User: The target is a DUF4411 domain-containing protein from the Bacteroidota/Chlorobiota group. Where does this 64-residue minibinder sit on it?

Target: MKVIIDTNSLLSLVRYYLPFDKENLLFNFIKEKIEIGEIIIIDKVYEQCTYNAKGLVLNQLAFLTDKTFLKKSKTPYKTGTLFAPSPAKFLRMLENQFVVTVQRKKITDVEFEVSKNKHLEDADIKQIILCLNLMKSEPDVYLVTEETAESNDNKLFKKIPAMCNELNIQCIALPKLLKIYEKDISVLFKK

Starting binder: MTPVEKIKKLIKENPHEAQGFLEYLLDILQTGKITEEEAEENIKKFIKNEKKRQKEKKKEKKKQ

The predicted pose of the binder on its target:
Amino acid sequence: MKVIIDTNSLLSLVRYYLPFDKENLLFNFIKEKIEIGEIIIIDKVYEQCTYNAKGLVLNQLAFLTDKTFLKKSKTPYKTGTLFAPSPAKFLRMLENQFVVTVQRKKITDVEFEVSKNKHLEDADIKQIILCLNLMKSEPDVYLVTEETAESNDNKLFKKIPAMCNELNIQCIALPKLLKIYEKDISVLFKK
Amino acid sequence: MTPVEKIKKLIKENPHEAQGFLEYLLDILQTGKITEEEAEENIKKFIKNEKKRQKEKKKEKKKQ
Repeated sequence: MKVIIDTNSLLSLVRYYLPFDKENLLFNFIKEKIEIGEIIIIDKVYEQCTYNAKGLVLNQLAFLTDKTFLKKSKTPYKTGTLFAPSPAKFLRMLENQFVVTVQRKKITDVEFEVSKNKHLEDADIKQIILCLNLMKSEPDVYLVTEETAESNDNKLFKKIPAMCNELNIQCIALPKLLKIYEKDISVLFKK
Repeated sequence: MTPVEKIKKLIKENPHEAQGFLEYLLDILQTGKITEEEAEENIKKFIKNEKKRQKEKKKEKKKQ
């Protein structure tokens, strides 16, 4: 099983779940899953954690700043050489299926190319590409995010849940992830 | 009010970003993973932390 976790899910974990953790049971469970490489934090998400909410994630999950831990766990996952399994097909999907048509019509082709090239380096796209690569060899791959497909904004590109739906990637939020881990975590909350 | 009724009220009163945790808390209570006393402790912690978080948001907006 592999879990790719986004910045907002890490923020939710430390803001809402860790404060009710008893005896560091949830904390140590998450630390172990990151250490063994089951929960993966990509470099783009790790970077966001350094500045979002004044570094709250790294302050609460202090092992993520320990150089020995990072080397041992191979965290963050470096995405600089990561390509989609079929790069040309993925690029066509990004230009067509993953674009919000109303927003596309508001900009020139030159503006679109600039935005697309910038978006290809975004955490969202890198997480999706990692999921696609892992799905070739792993039976269970989850992208964990608190985003919903139903939120309306003025973004040029669709959000993670919508792209995952098109790509048949399992996209879930923290409550579902914790239910998947229920045998381990539910017992840990009981004393 | 029962802990179940308190959590359901909190789900209605809180923004989307908090609802996921509250729904998780409700589920583990209703399936017997925690006791009502444990649920009351967690409800109190949630309310206290949300009050603290709202104070921090107000303080940050004043500095802008």

Expert: Its second and third helices lie across a site that includes target Y16, Y17, F20, P175 and F189, bordered by charged residues. All structures and binding outcomes here are computed, so experiments might show something different. Each design is built on, and compared with, the best so far, called the template.

User: What happens with the binder swaps Y24F, N42L and K52R?

Expert: Predicted binding is about the same, so the template stays. Binder F24 touches target Y17, P175, L178 and F189 just as tyrosine does, suggesting the hydroxyl adds little here. Binder L42 keeps target F20 and adds F189, while position 52 stays out of steady contact.

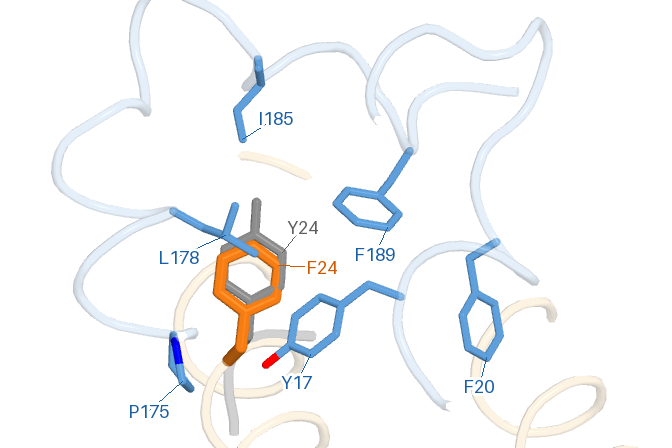
Y24F near target Y17, P175, L178 and F189, with the old side chain gray, the new one orange and target residues blue. The close-ups each come from a single predicted structure, whose polar contacts are dashed; a bond that most other predictions lack is treated as absent in the text.

User: What about E17N, E38K and R53K?

Expert: Predicted binding is weaker, and the binder's placement is too uncertain to assign contacts. In the template, binder E17 grazes target S12 and Y16, binder R53 lies against target R15, and binder E38 forms a salt bridge with target K22. Reversing that glutamate's charge may bring repulsion.

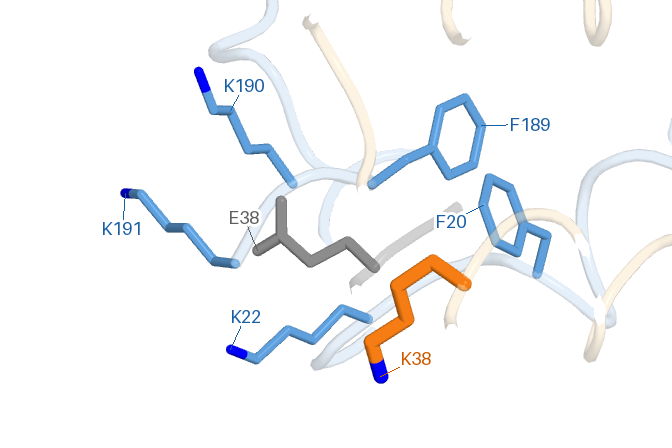
E38K beside target F20, K22, K190 and K191.

User: And D27G, E38K and E50M?

Expert: This design has much weaker predicted binding and no reliable placement. It removes the acids that pair with target K179 and K22, and replaces binder E50, which rests on target Y16. Glycine may also loosen the second helix.

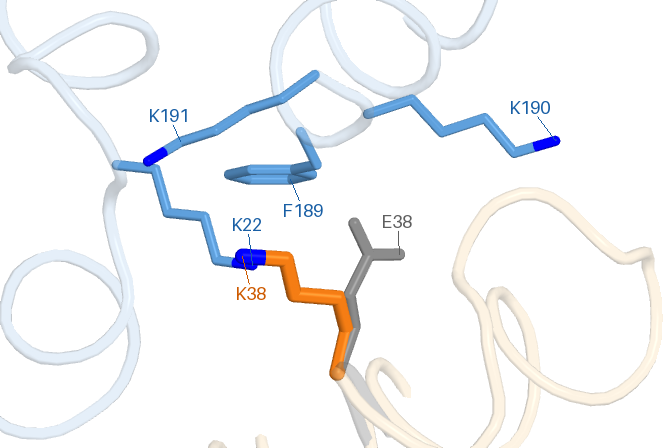
E38K, overlaid on the template's pose, near target K22, K190 and K191.

User: How do H16Q, E17D and R53Y fare?

Expert: Predicted binding is stronger, and this becomes the template. Binder Q16 keeps the contact with target T148 and adds a hydrogen bond to the target E146 backbone. Binder D17 settles against target Y16. Binder Y53 hydrogen-bonds to target R15, where arginine puts like charges together. Relieving that repulsion plausibly helps, though the swaps' effects cannot be separated.

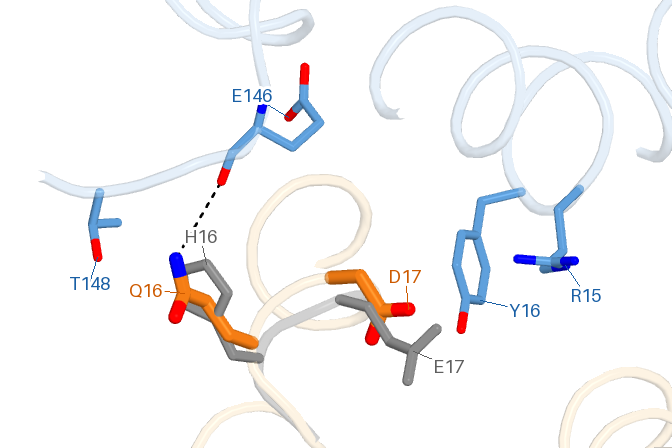
H16Q and E17D with target R15, Y16, E146 and T148.

User: What do E38L, Y53E and E60L do?

Expert: They make predicted binding weaker. Binder E53 loses tyrosine's contact with target R15 despite its complementary charge, and binder Q16 loses its bond to target E146. Position 38 trades target K190 and K191 for F189, while position 60 gives up a faint touch on target K54.

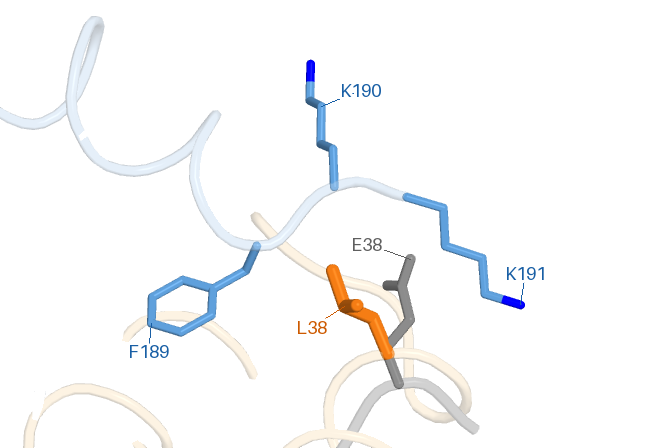
E38L beside target F189, K190 and K191.

User: Suppose the swaps are I28H, I34M and K59A.

Expert: Binding is predicted to be stronger, so all three carry forward. Binder H28 and M34 lie against target F189 as the isoleucines do, and histidine adds a hydrogen bond to target E182, which may suit this partly polar edge. Position 59 has no steady contact either way. Elsewhere, binder F21 gains a backbone hydrogen bond with target Y17.

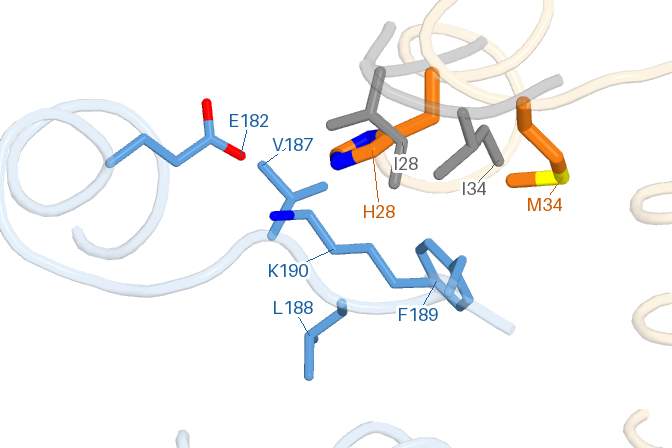
I28H and I34M near target E182 and F189.

User: What comes of L25Q, M34S and E56Q?

Expert: Much weaker predicted binding. Binder L25 and M34 both cover target F189, and their polar replacements do not. Binder F21 loses that ring too, while position 56 remains uninvolved. The likely cost is lost hydrophobic packing around target F189.

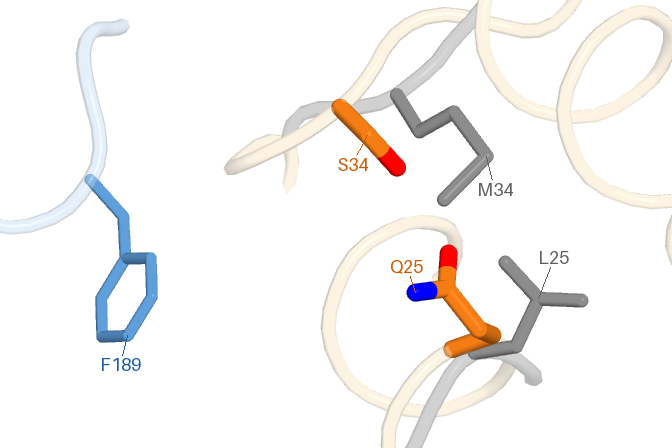
M34S and L25Q around target F189.

User: How about F21Q, E38M and E41R?

Expert: Predicted binding is much weaker, with no dependable binding geometry. In the template, binder F21 nestles among target Y16, Y17, F20 and F189, aromatic surroundings that probably suit glutamine poorly. Binder E38 and E41 both meet target K191, the latter through a salt bridge that arginine cannot make.

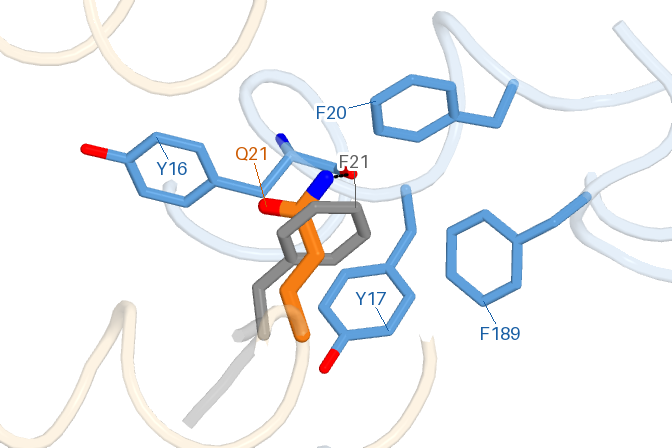
F21Q among target Y16, Y17, F20 and F189.

User: And E38Y, E41Y and E50Y?

Expert: Modelled binding comes out much weaker. Binder Y38 spreads across target K22, F189, K190 and K191. However, binder Y41 loses the salt bridge to target K191, and binder Y50 touches target Y16 without glutamate's hydrogen bond. Extra packing apparently cannot make up for these acids.

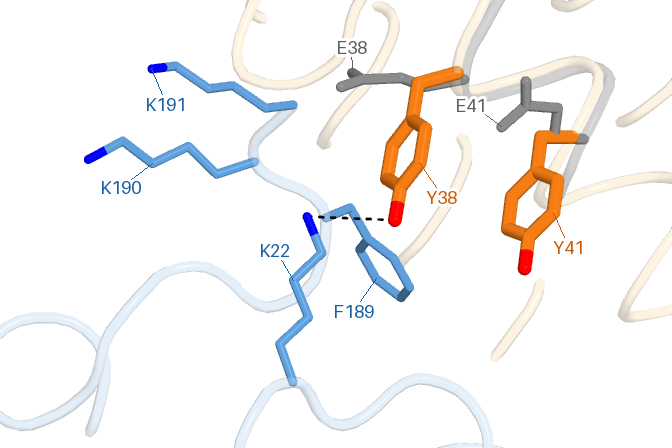
E38Y and E41Y near target K22, F189, K190 and K191.

User: What is the result of E38R, K45R and E56L?

Expert: Predicted binding is much weaker. Binder R38 reaches the target K190 backbone but brings positive charge close to target K22. Binder R45 keeps target F20 yet loses lysine's hydrogen bond to the target P19 backbone. These costs may outweigh binder L56's new contact with target K54.

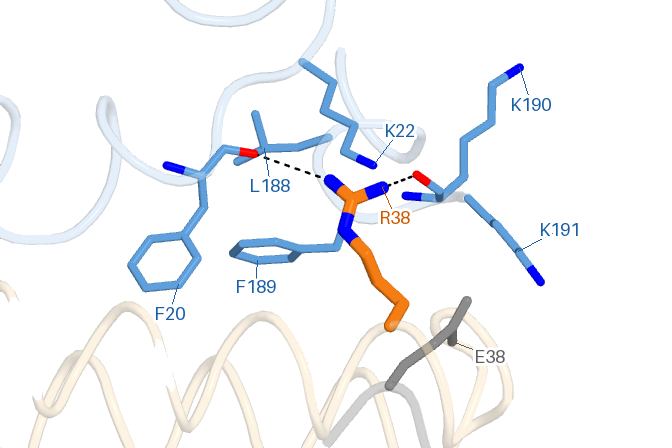
E38R beside target K22, F189, K190 and K191.

User: What about N14S, Y24I and K63S?

Expert: Predicted binding is stronger, making this the new template. Binder I24 touches target P175 and I185, replacing tyrosine's broader packing and its hydrogen bond to target E182. Positions 14 and 63 make no steady contact before or after. Binder D17 and Y53 gain backbone hydrogen bonds with target S12 and R15, respectively, while salt bridges to target K179 and E182 disappear. A smaller side chain may let the binder reseat, but the contacts alone do not explain the gain.

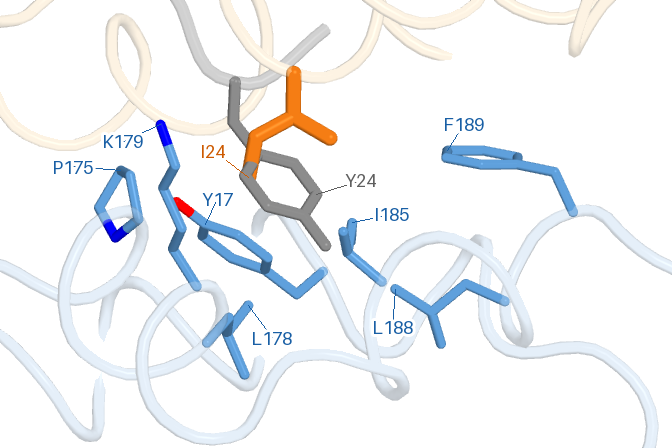
Y24I near target Y17, P175, L178 and I185.

User: How do Q16E, F21N and I24K turn out?

Expert: They give much weaker predicted binding and leave the docking uncertain. Asparagine removes binder F21's ring from the target's aromatic cluster, and lysine puts charge where binder I24 meets nonpolar target P175 and I185. Either could hurt, as could altering binder Q16, which hydrogen-bonds to target T148.

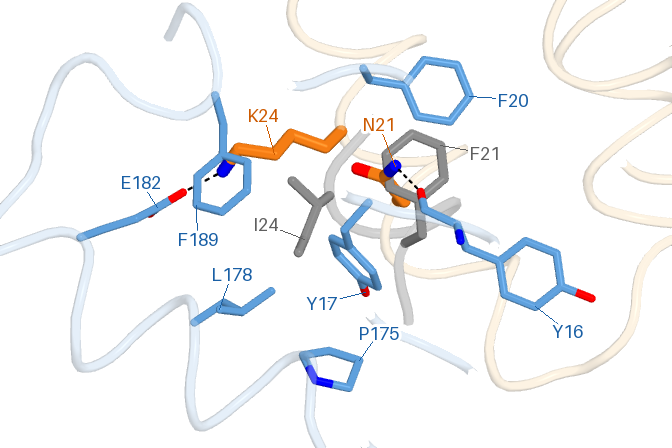
F21N and I24K with target Y16, Y17, F20, P175 and F189.

User: And G20K, I24V and H28S?

Expert: Binding is expected to be weaker. Binder K20 forms a salt bridge with target E146, beyond glycine's reach, but binder Q16 and D17 lose contacts nearby. The smaller binder V24 and S28 both lose target I185, suggesting that these positions need enough bulk to reach it.

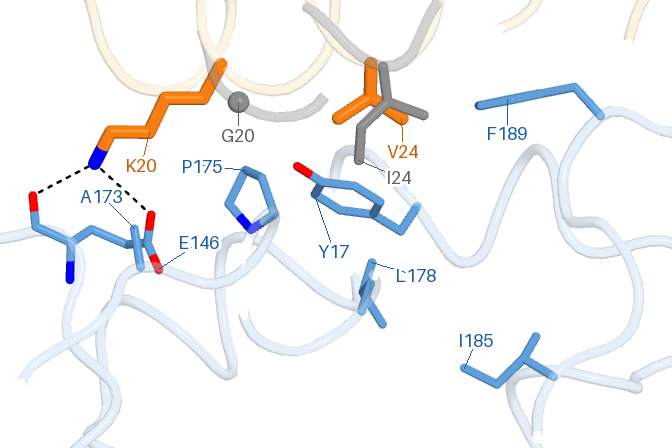
I24V and G20K near target E146, A173, P175 and I185.

User: What happens with F21L, I24P and E50D?

Expert: Predicted binding is much weaker, and no trustworthy arrangement emerges. Proline probably disrupts the binder helix facing target P175 and I185. Leucine may underfill the aromatic cluster, and aspartate may be too short to keep binder E50's hydrogen bond to target Y16.

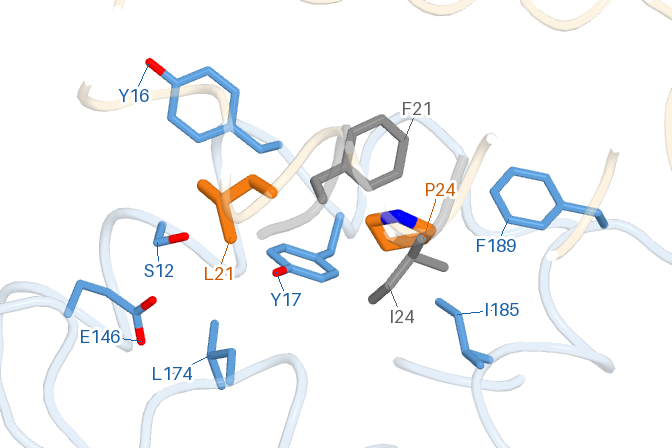
F21L and I24P, overlaid on the template's pose, near target Y16, Y17, I185 and F189.

User: What do Q16K, D17E and K45N do?

Expert: They leave predicted binding much weaker. Binder K16 retains target T148, and binder E17 keeps the bond with target S12 while shifting from target E146 to Y16. Binder N45 still touches target F20 but loses the packing and hydrogen bond at target P19. These modest changes do not fully explain so large a drop.

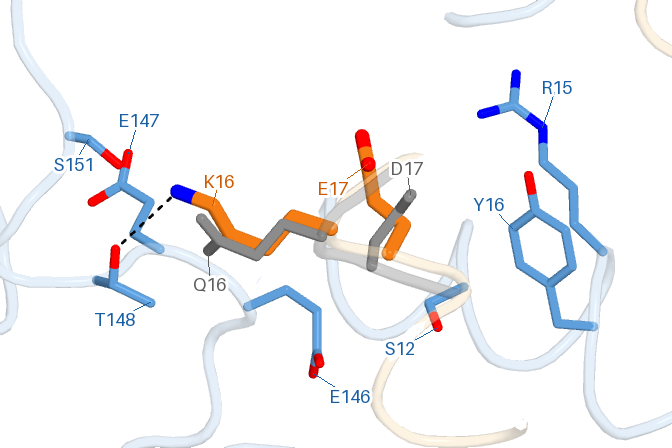
Q16K and D17E with target S12, Y16, E146 and T148.

User: How about A18F, N42L and Y53W?

Expert: Predicted binding is much weaker. Binder F18 stays on target Y16, binder W53 keeps tyrosine's contacts and adds target L56, and binder L42 only skims target F20 and F189. Meanwhile, binder F21 loses target Y16 and binder Q16 loses packing on target T148. Since N42L also appears in a neutral design, crowding by the larger rings is a plausible cause.

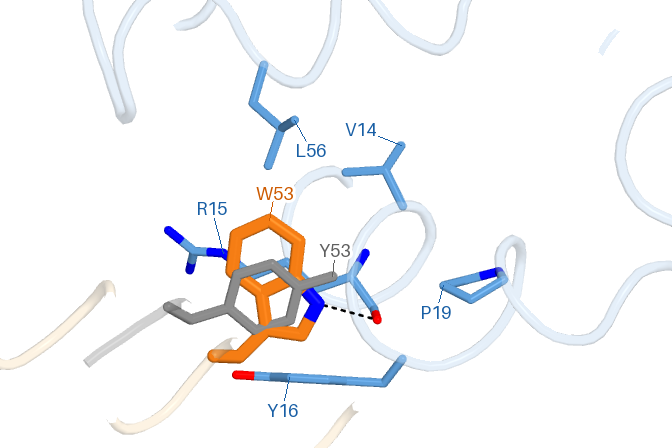
Y53W near target R15, Y16, P19 and L56.

User: Which design is best overall?

Expert: The template carrying N14S, H16Q, E17D, Y24I, I28H, I34M, R53Y, K59A and K63S, whose predicted binding is much stronger than the starting binder's.

Its sequence: MTPVEKIKKLIKESPQDAQGFLEILLDHLQTGKMTEEEAEENIKKFIKNEKKYQKEKKAEKKSQ

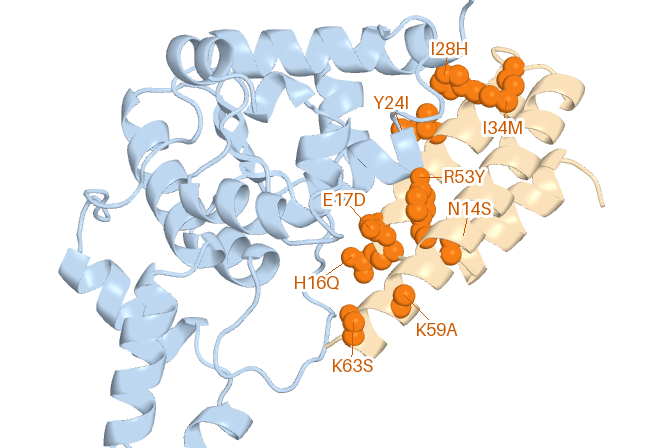
The whole final complex, with the target pale blue, the binder pale orange and side chains that differ from the start as orange spheres.

User: What does this target want from a binder?

Expert: The predictions favor a hydrophobic center: binder F21 among target Y16, Y17, F20 and F189, with binder I24, L25 and H28 covering target P175, I185 and F189, and a small residue at binder position 18.

Around it, they favor hydrogen-bonding residues: binder Q16 at target T148, binder D17 at target S12, binder K45 at target P19, binder E50 at target Y16 and binder Y53 at target R15. They also favor glutamate at binder position 38, near the target's lysines, as every design replacing it has weaker predicted binding.

Because the swaps come in groups, these preferences are inferences. They argue against polar replacements at binder positions 21 and 25, charge or proline at 24, positive charge at 38, and added bulk around target Y16.